Designing a minibinder against single-stranded DNA-binding protein

A tryptophan offers its broad ring from one of the target's strands, in a site that also holds a tyrosine, valines and many charged side chains. The target is single-stranded DNA-binding protein from Pseudomonadota, and its partner is a 71-residue minibinder.

Target sequence: MSQLFIGKGNLGSSPSLRTLKGGPNGEFDVASMRVRFSRYGRNEQGGIEEVGGFWREVEIYGAKARDAARLLRKGARVLVMGEELEYMARDEASGGQVMVFKIEAQDVALLLSRVKSIEFEAPRRSSTEQSDSPTGEVQEPYHAGQPA

Starting binder: MEVEELIKEIRETGADYKNKSVINVSVSLDEQNGKWLAVIELADEDGKEGHAFFADTPKEALAMLLNFLKR

Here is the predicted structure of the unmutated complex.
């Protein structure tokens, strides 16, 4: 049945966000993306090459779906954590059955490789109209240094 | 037509397919066959069902699935 999945992969597509009707609240947001989970090995020259792997459709819901669609793009390297599900589909050409896998992600986390820079939003609860007090210290938003 | 556009159209067409709800639309490489597999998962009160097509490219597999849903 379903099993815990944890894997590192690269997005083959930018996440597609949509709102579907259904569920206990009448509607829900979902982001869908294809992810390549590669296995690497050494070639005859001692270098690293991809020797296998698999693709999975990855779905994530709610606010995390909106964040993924806003922030992630094709090619991003991510850690996917969630539940791998399987179901049977009919191969319409042959009439046979095929087992299909998908991942319902709890989280999709950006891995830092090839990230050039990261900027965070300022706190937005009273955000763009925020007024600094001259008597208080103004603390700059945390800005992590990044290698180029 | 791009893969993203095909998937969107499949979801829309599938929403009208025999009054079933679309659960999932996907395309992936089947490592055992070496072919691309396009699938739609549908549901109704009786349960779930899936319809699948294999092809040499993801666009072709999705196009076959879309054509099936439009029949």
């Amino acid at each position: 049945m379903s099993q815990l999945f944890i894997g590192k992969g690269n997005l083959g597509s930018s996440p597609s966000l949509r709102t579907l009707k259904g569920g206990p609240n009448g509607e829900f947001d979902v982001a869908s993306m294809r992810v390549r989970f590669s296995r690497y090995g050494r070639n005859e020259q001692g270098g690293i090459e991809e020797v296998g792997g698999f693709w999975r459709e990855v779905e994530i819901y709610g606010a995390k779906a909106r964040d993924a669609a806003r922030l992630l793009r094709k090619g991003a390297r991510v850690l996917v954590m969630g539940e791998e599900l399987e179901y049977m589909a009919r191969d319409e050409a042959s009439g046979g059955q095929v087992m299909v896998f998908k991942i319902e992600a709890q989280d999709v986390a950006l891995l830092l490789s090839r990230v050039k820079s990261i900027e965070f939003e300022a706190p937005r609860r009273s955000s763009t109209e925020q007024s600094d007090s001259p008597t208080g210290e103004v603390q700059e938003p945390y800005h992590a240094g990044q290698p180029a | 037509m791009e893969v993203e556009e095909l998937i969107k159209e499949i979801r829309e067409t599938g929403a009208d397919y025999k009054n079933k709800s679309v659960i999932n639309v996907s395309v992936s490489l089947d490592e055992q066959n070496g072919k691309w597999l396009a699938v739609i998962e549908l549901a109704d009160e009786d349960g779930k069902e899936g319809h699948a097509f294999f092809a040499d490219t993801p666009k072709e597999a999705l196009a076959m699935l879309l054509n099936f849903l439009k029949r």

Every structure and binding effect described here is a computational prediction, not a measurement. Each mutant is built on and compared with the reference, the best design so far. Residues belong to the binder unless marked as the target's.

Q: What does L29K, on the first strand, do?

A: It is expected to enhance affinity. Leu29 rests against target Trp55, whereas Lys29 has no stable partner here, so the contacts do not explain the gain. This mutant becomes the reference.

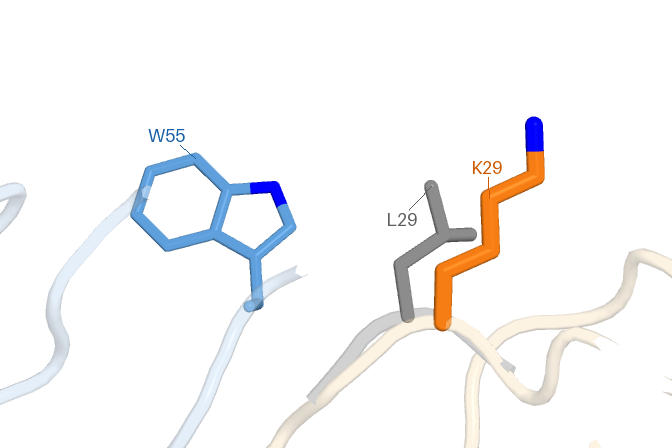
L29K beside target Trp55, with the old side chain gray, the new one orange and the target blue. These views use one predicted model apiece and draw its polar contacts as dashes; the text goes by what most predictions agree on, which may be fewer bonds.

Q: How does V39W fare on the second strand?

A: Predicted binding is greatly reduced. Val39 fits against target Tyr87 and Val100, and the mutant cannot be placed reliably. Tryptophan is probably too bulky for that space.

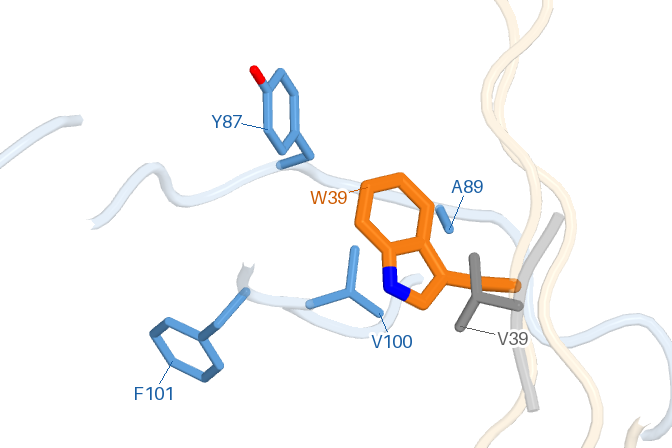
V39W near target Tyr87, Ala89 and Val100.

Q: What about V25L+E41Y, on the first and second strands?

A: The pair is expected to reduce affinity, and its pose is uncertain. Val25 only grazes target Glu57, while Glu41 lies against target Tyr87 and forms a salt bridge with target Lys102. Losing that charge may matter, but neither mutation is tested alone.

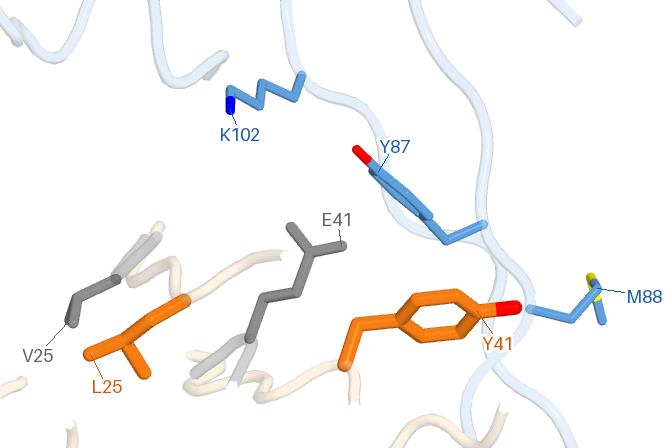
V25L+E41Y with target Tyr87, Met88 and Lys102.

Q: What follows from S28V on the first strand?

A: Predicted binding is improved. Ser28 hardly reaches target Trp55, but Val28 packs against target Trp55 and Arg56, and Glu31 regains its starting contacts with target Arg36 and Phe54. Valine suits strands and plausibly gives the ring a better nonpolar partner. The mutation is kept.

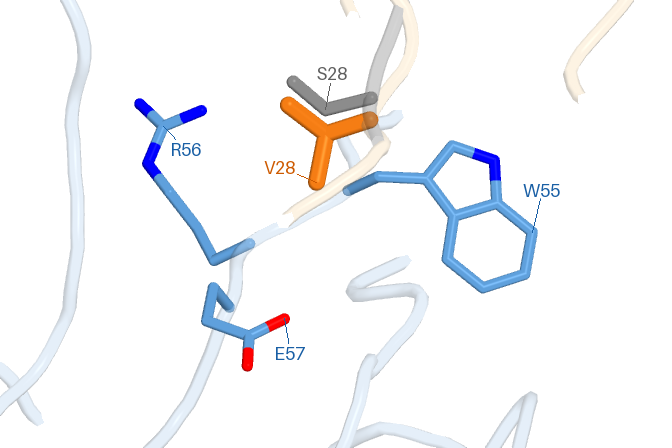
S28V beside target Trp55, Arg56 and Glu57.

Q: What if V27E+E41V moves a negative charge from the second strand to the first?

A: Predicted binding is reduced. Glu27 gains a salt bridge to target Arg34, which Val27 only brushes. Val41 still meets target Tyr87 but cannot pair with target Lys102. Other contacts shift too, with Arg11 reaching target Glu57 as Ser26 leaves it. The gains apparently do not repay the losses.

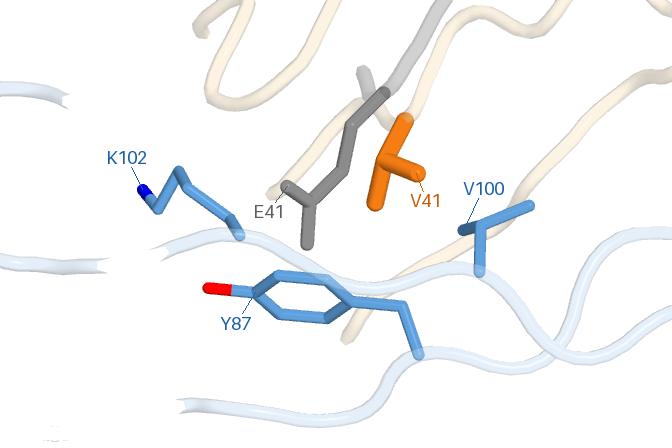
E41V near target Tyr87, Val100 and Lys102.

Q: And E41Y+F54E, on the second and third strands?

A: This is expected to reduce affinity sharply. No dependable pose emerges. The mutant gives up both the charge that pairs with target Lys102 and the ring that covers target Asp91 and Val98, and either loss could contribute.

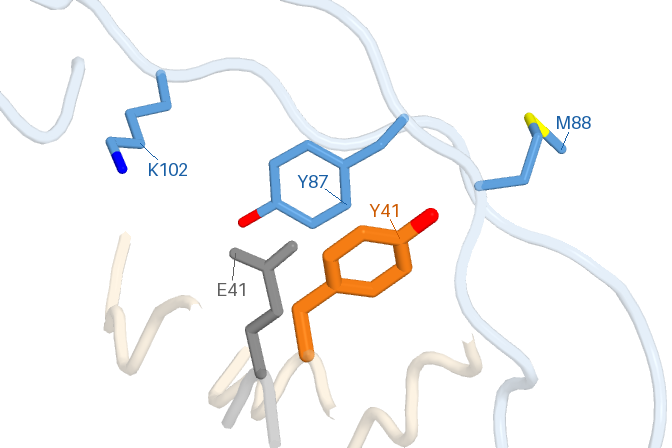
E41Y near target Tyr87, Met88 and Lys102.

Q: How does E41L+A52V, on those same strands, compare?

A: Predicted binding is reduced. Val52 preserves alanine's backbone hydrogen bonds to target Arg90 and Glu92, and Leu41 still touches target Tyr87. However, the salt bridge to target Lys102 disappears and Leu37 leaves target Val98. Nonpolar bulk seems a poor substitute, though the mutations are not separated.

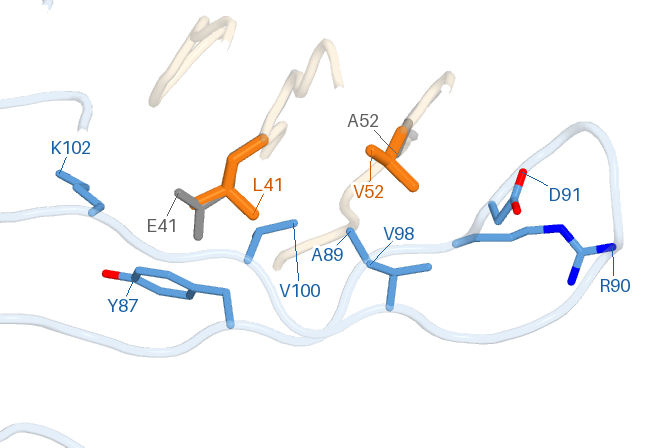
E41L+A52V among target Tyr87, Arg90, Val98 and Lys102.

Q: What happens with G50D on the third strand?

A: Predicted binding is greatly reduced, with no trustworthy pose. Gly50 hydrogen-bonds to target Arg90, backbone to backbone. Such close strand pairing may leave a charged side chain too little room or water.

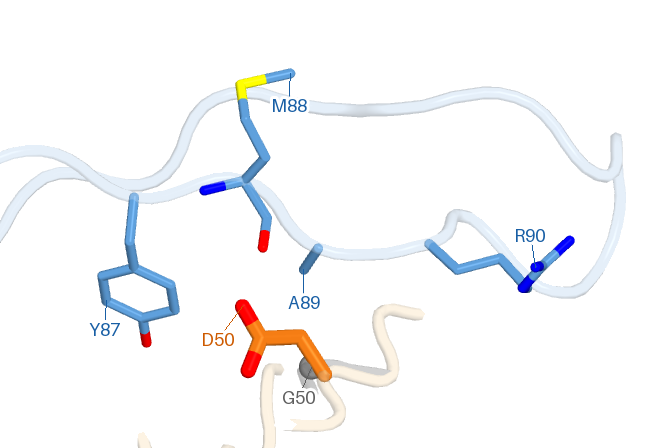
G50D laid onto the reference pose, near target Tyr87, Ala89 and Arg90.

Q: What does R11K do on the first helix?

A: It is expected to reduce affinity. Either side chain lies against target Arg18, but only arginine hydrogen-bonds to target Ser16. The backbone hydrogen bond between Ile23 and target Arg18 also goes. Arginine's flat, hydrogen-bonding tip seems to offer something that charge alone does not.

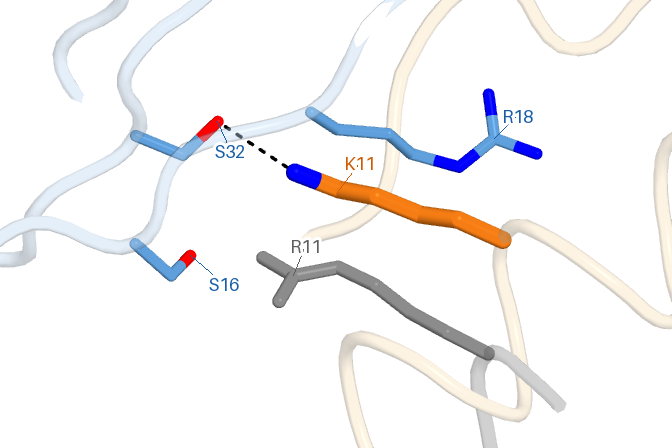
R11K beside target Ser16, Arg18 and Ser32.

Q: What comes of E31L, in a loop?

A: Predicted binding is much reduced. Glu31 forms a salt bridge with target Arg36 and nestles against target Gly53 and Phe54, whereas leucine merely skims that phenylalanine. Arg11 also loses its bond to target Ser16. The glutamate probably helps to seat this loop.

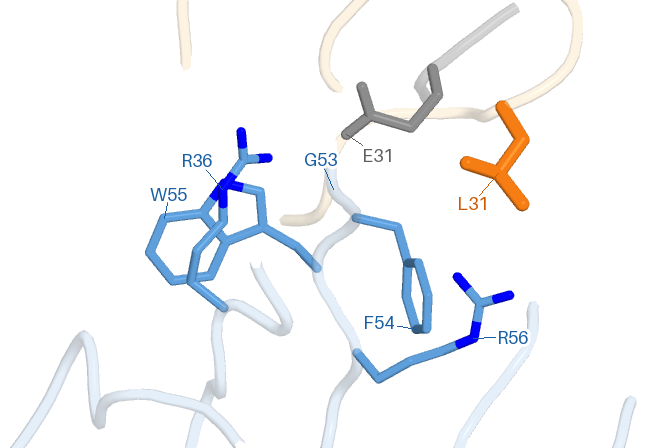
E31L near target Arg36, Gly53 and Phe54.

Q: What if E4K+R11E reverses charges on the first helix?

A: The swap is expected to reduce affinity. Glu11 now pairs with target Arg18, replacing a like-charge approach, but the hydrogen bond to target Ser16 is gone. Lys4 also forfeits the salt bridge from Glu4 to target Arg34. Matching charges locally does not appear to compensate.

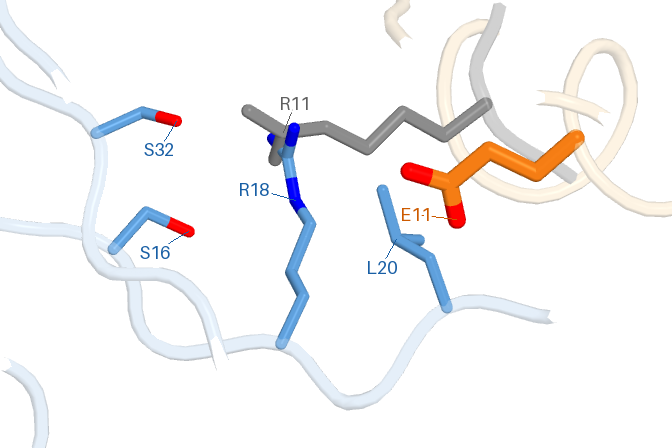
R11E with target Ser16, Arg18 and Leu20.

Q: How does H51F fare on the third strand?

A: Predicted binding is strongly reduced, and the binder's placement becomes doubtful. His51 both leans on target Glu92 and hydrogen-bonds to it. Phenylalanine retains a ring but lacks the nitrogens, suggesting that the polar interaction matters.

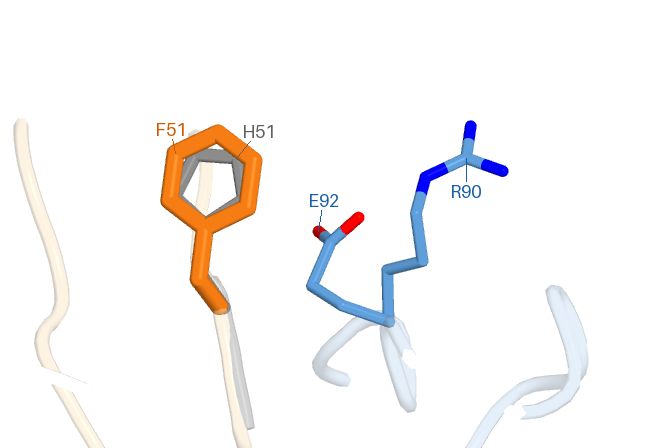
H51F laid onto the reference pose, beside target Arg90 and Glu92.

Q: And F54I, farther along that strand?

A: It is expected to reduce affinity. Phe54 covers target Asp91 and Val98, which isoleucine scarcely reaches, and Trp36 loses contact with target Trp55. The smaller, branched side chain probably cannot span this patch.

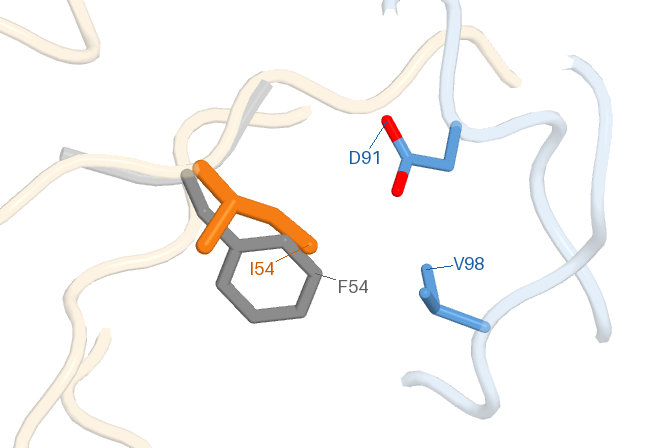
F54I beside target Asp91 and Val98.

Q: What is the effect of W36Y+G50S, on the second and third strands?

A: Predicted binding is reduced. Ser50 keeps the backbone bond to target Arg90 and adds contact with target Ala89, but Tyr36 loses the hold that Trp36 has on target Trp55. That lost packing is a plausible cause, though it is not isolated.

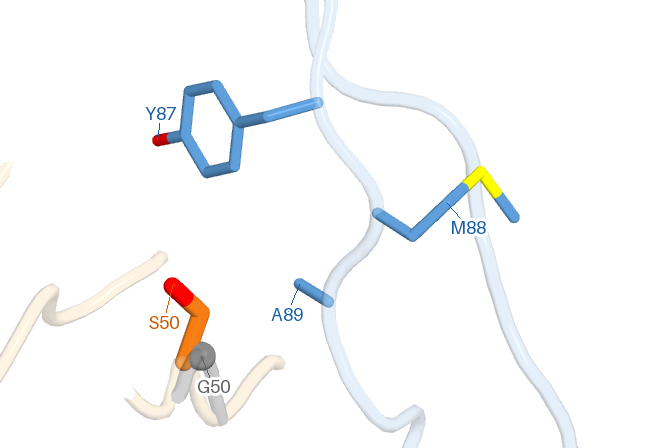
G50S near target Tyr87, Met88 and Ala89.

Q: What about N33T+G50A, in a loop and the third strand?

A: Together they are expected to enhance affinity. Ala50 retains the backbone bond to target Arg90 and sets its methyl against target Tyr87 and Ala89, while position 33 has no lasting contact before or after. Asn24 gains a hydrogen bond to target Glu59 and Val28 extends to target Arg34 and Glu57, although Leu37 leaves target Val98. The credit belongs to the pair, and both enter the reference.

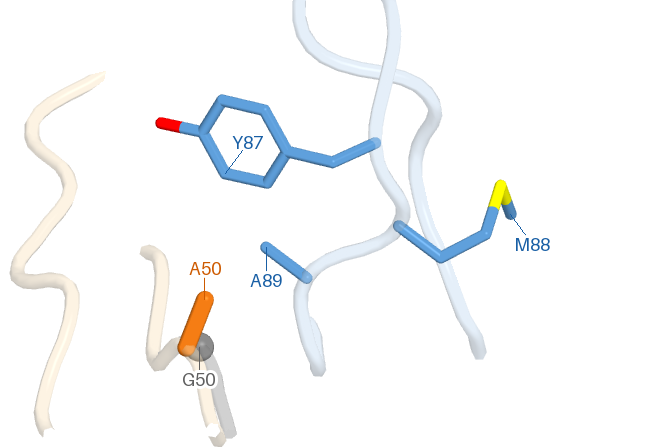
G50A near target Tyr87, Met88 and Ala89.

Q: What does E4G+W36L do, on the first helix and second strand?

A: Predicted binding is greatly reduced. Gly4 cannot replace the salt bridge to target Arg34, and Leu36 no longer holds target Trp55. Packing by Val27 and Val28 in this region also recedes, so the smaller residues may loosen the whole patch.

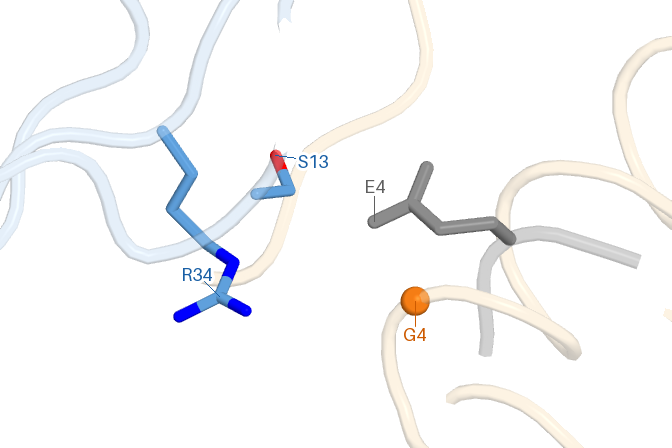
E4G with target Ser13 and Arg34.

Q: What follows from L69V on the second helix?

A: Predicted binding is improved, and the mutation is carried forward. Neither residue steadily touches the target, yet Asn24 now packs against target Arg18 and Val27 gains a backbone hydrogen bond with target Arg34. The effect is presumably indirect.

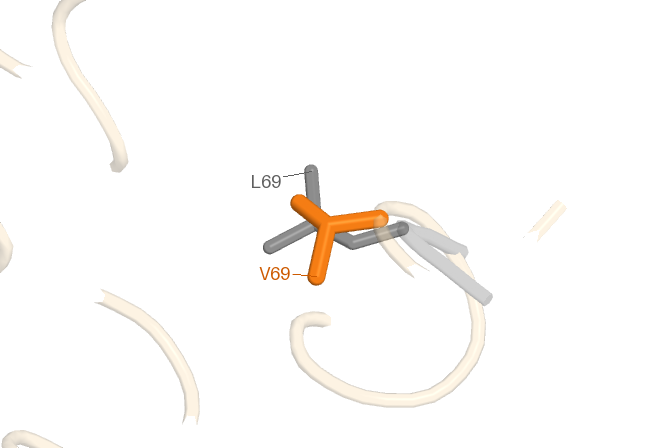
L69V, with no target residue near enough to draw.

Q: How about M64K+F68L on that same helix?

A: The pair is expected to enhance affinity and joins the reference. Leu68 meets target Glu92 as Phe68 does, and position 64 has no stable target partner either way. The contacts leave this gain unexplained.

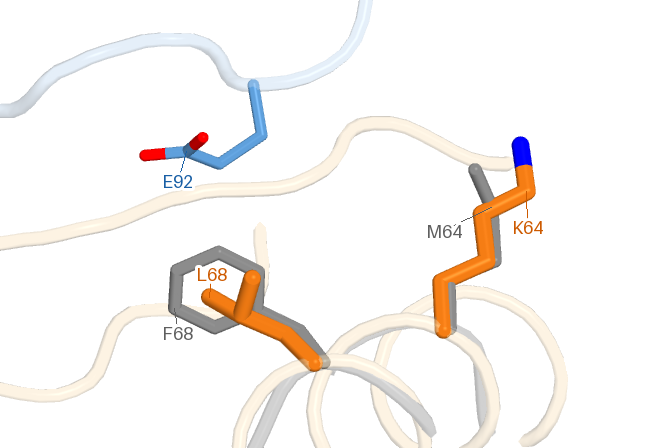
M64K+F68L with target Glu92.

Q: What happens with R11D+V27Y, on the first helix and first strand?

A: Predicted binding is sharply reduced. Asp11 pairs with target Arg18 but drops the bond to target Ser16, while Tyr27 trades a backbone bond with target Arg34 for packing and another hydrogen bond there. Meanwhile Glu4 loses its salt bridge to target Arg34, and Ile23 and Asn24 lose contacts with target Arg18. The new interactions seem to displace an existing network.

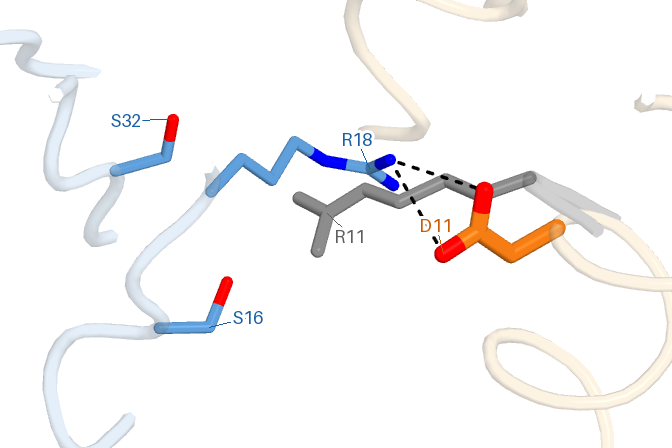
R11D beside target Ser16, Arg18 and Ser32.

The best design overall carries S28V+L29K+N33T+G50A+M64K+F68L+L69V. Its predicted binding is greatly improved over the start, and its interface is modelled with confidence.

Final binder: MEVEELIKEIRETGADYKNKSVINVSVVKDEQTGKWLAVIELADEDGKEAHAFFADTPKEALAKLLNLVKR

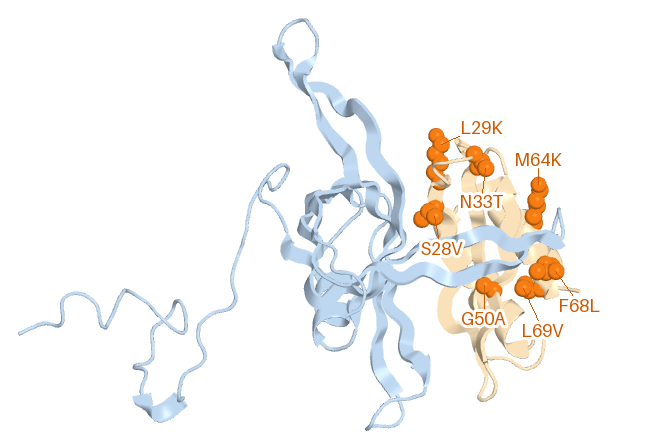
The final complex, with the target pale blue, the binder pale orange and side chains that differ from the start as orange spheres.

The predictions favor a binder whose third strand pairs with the backbone of target Arg90 and Glu92. That strand does best with a small alanine at 50, a hydrogen-bonding histidine at 51 and a broad phenylalanine at 54. Around target Trp55 the models favor nonpolar packing from Val28 and Trp36, and against target Tyr87 and Val100 a compact Val39.

Among polar positions, they favor Arg11 beside target Ser16 and Arg18, and Glu31 against target Phe54, although its salt bridge is absent from the final model. Glu4 and Glu41 pair with target Arg34 and Lys102, respectively. The case for these glutamates, as for Trp36 and Ala50, rests on combined mutations.

The predictions argue against great bulk at 39, an acid at 50, nonpolar replacements at 31 or 51, and new salt bridges bought at the cost of established contacts.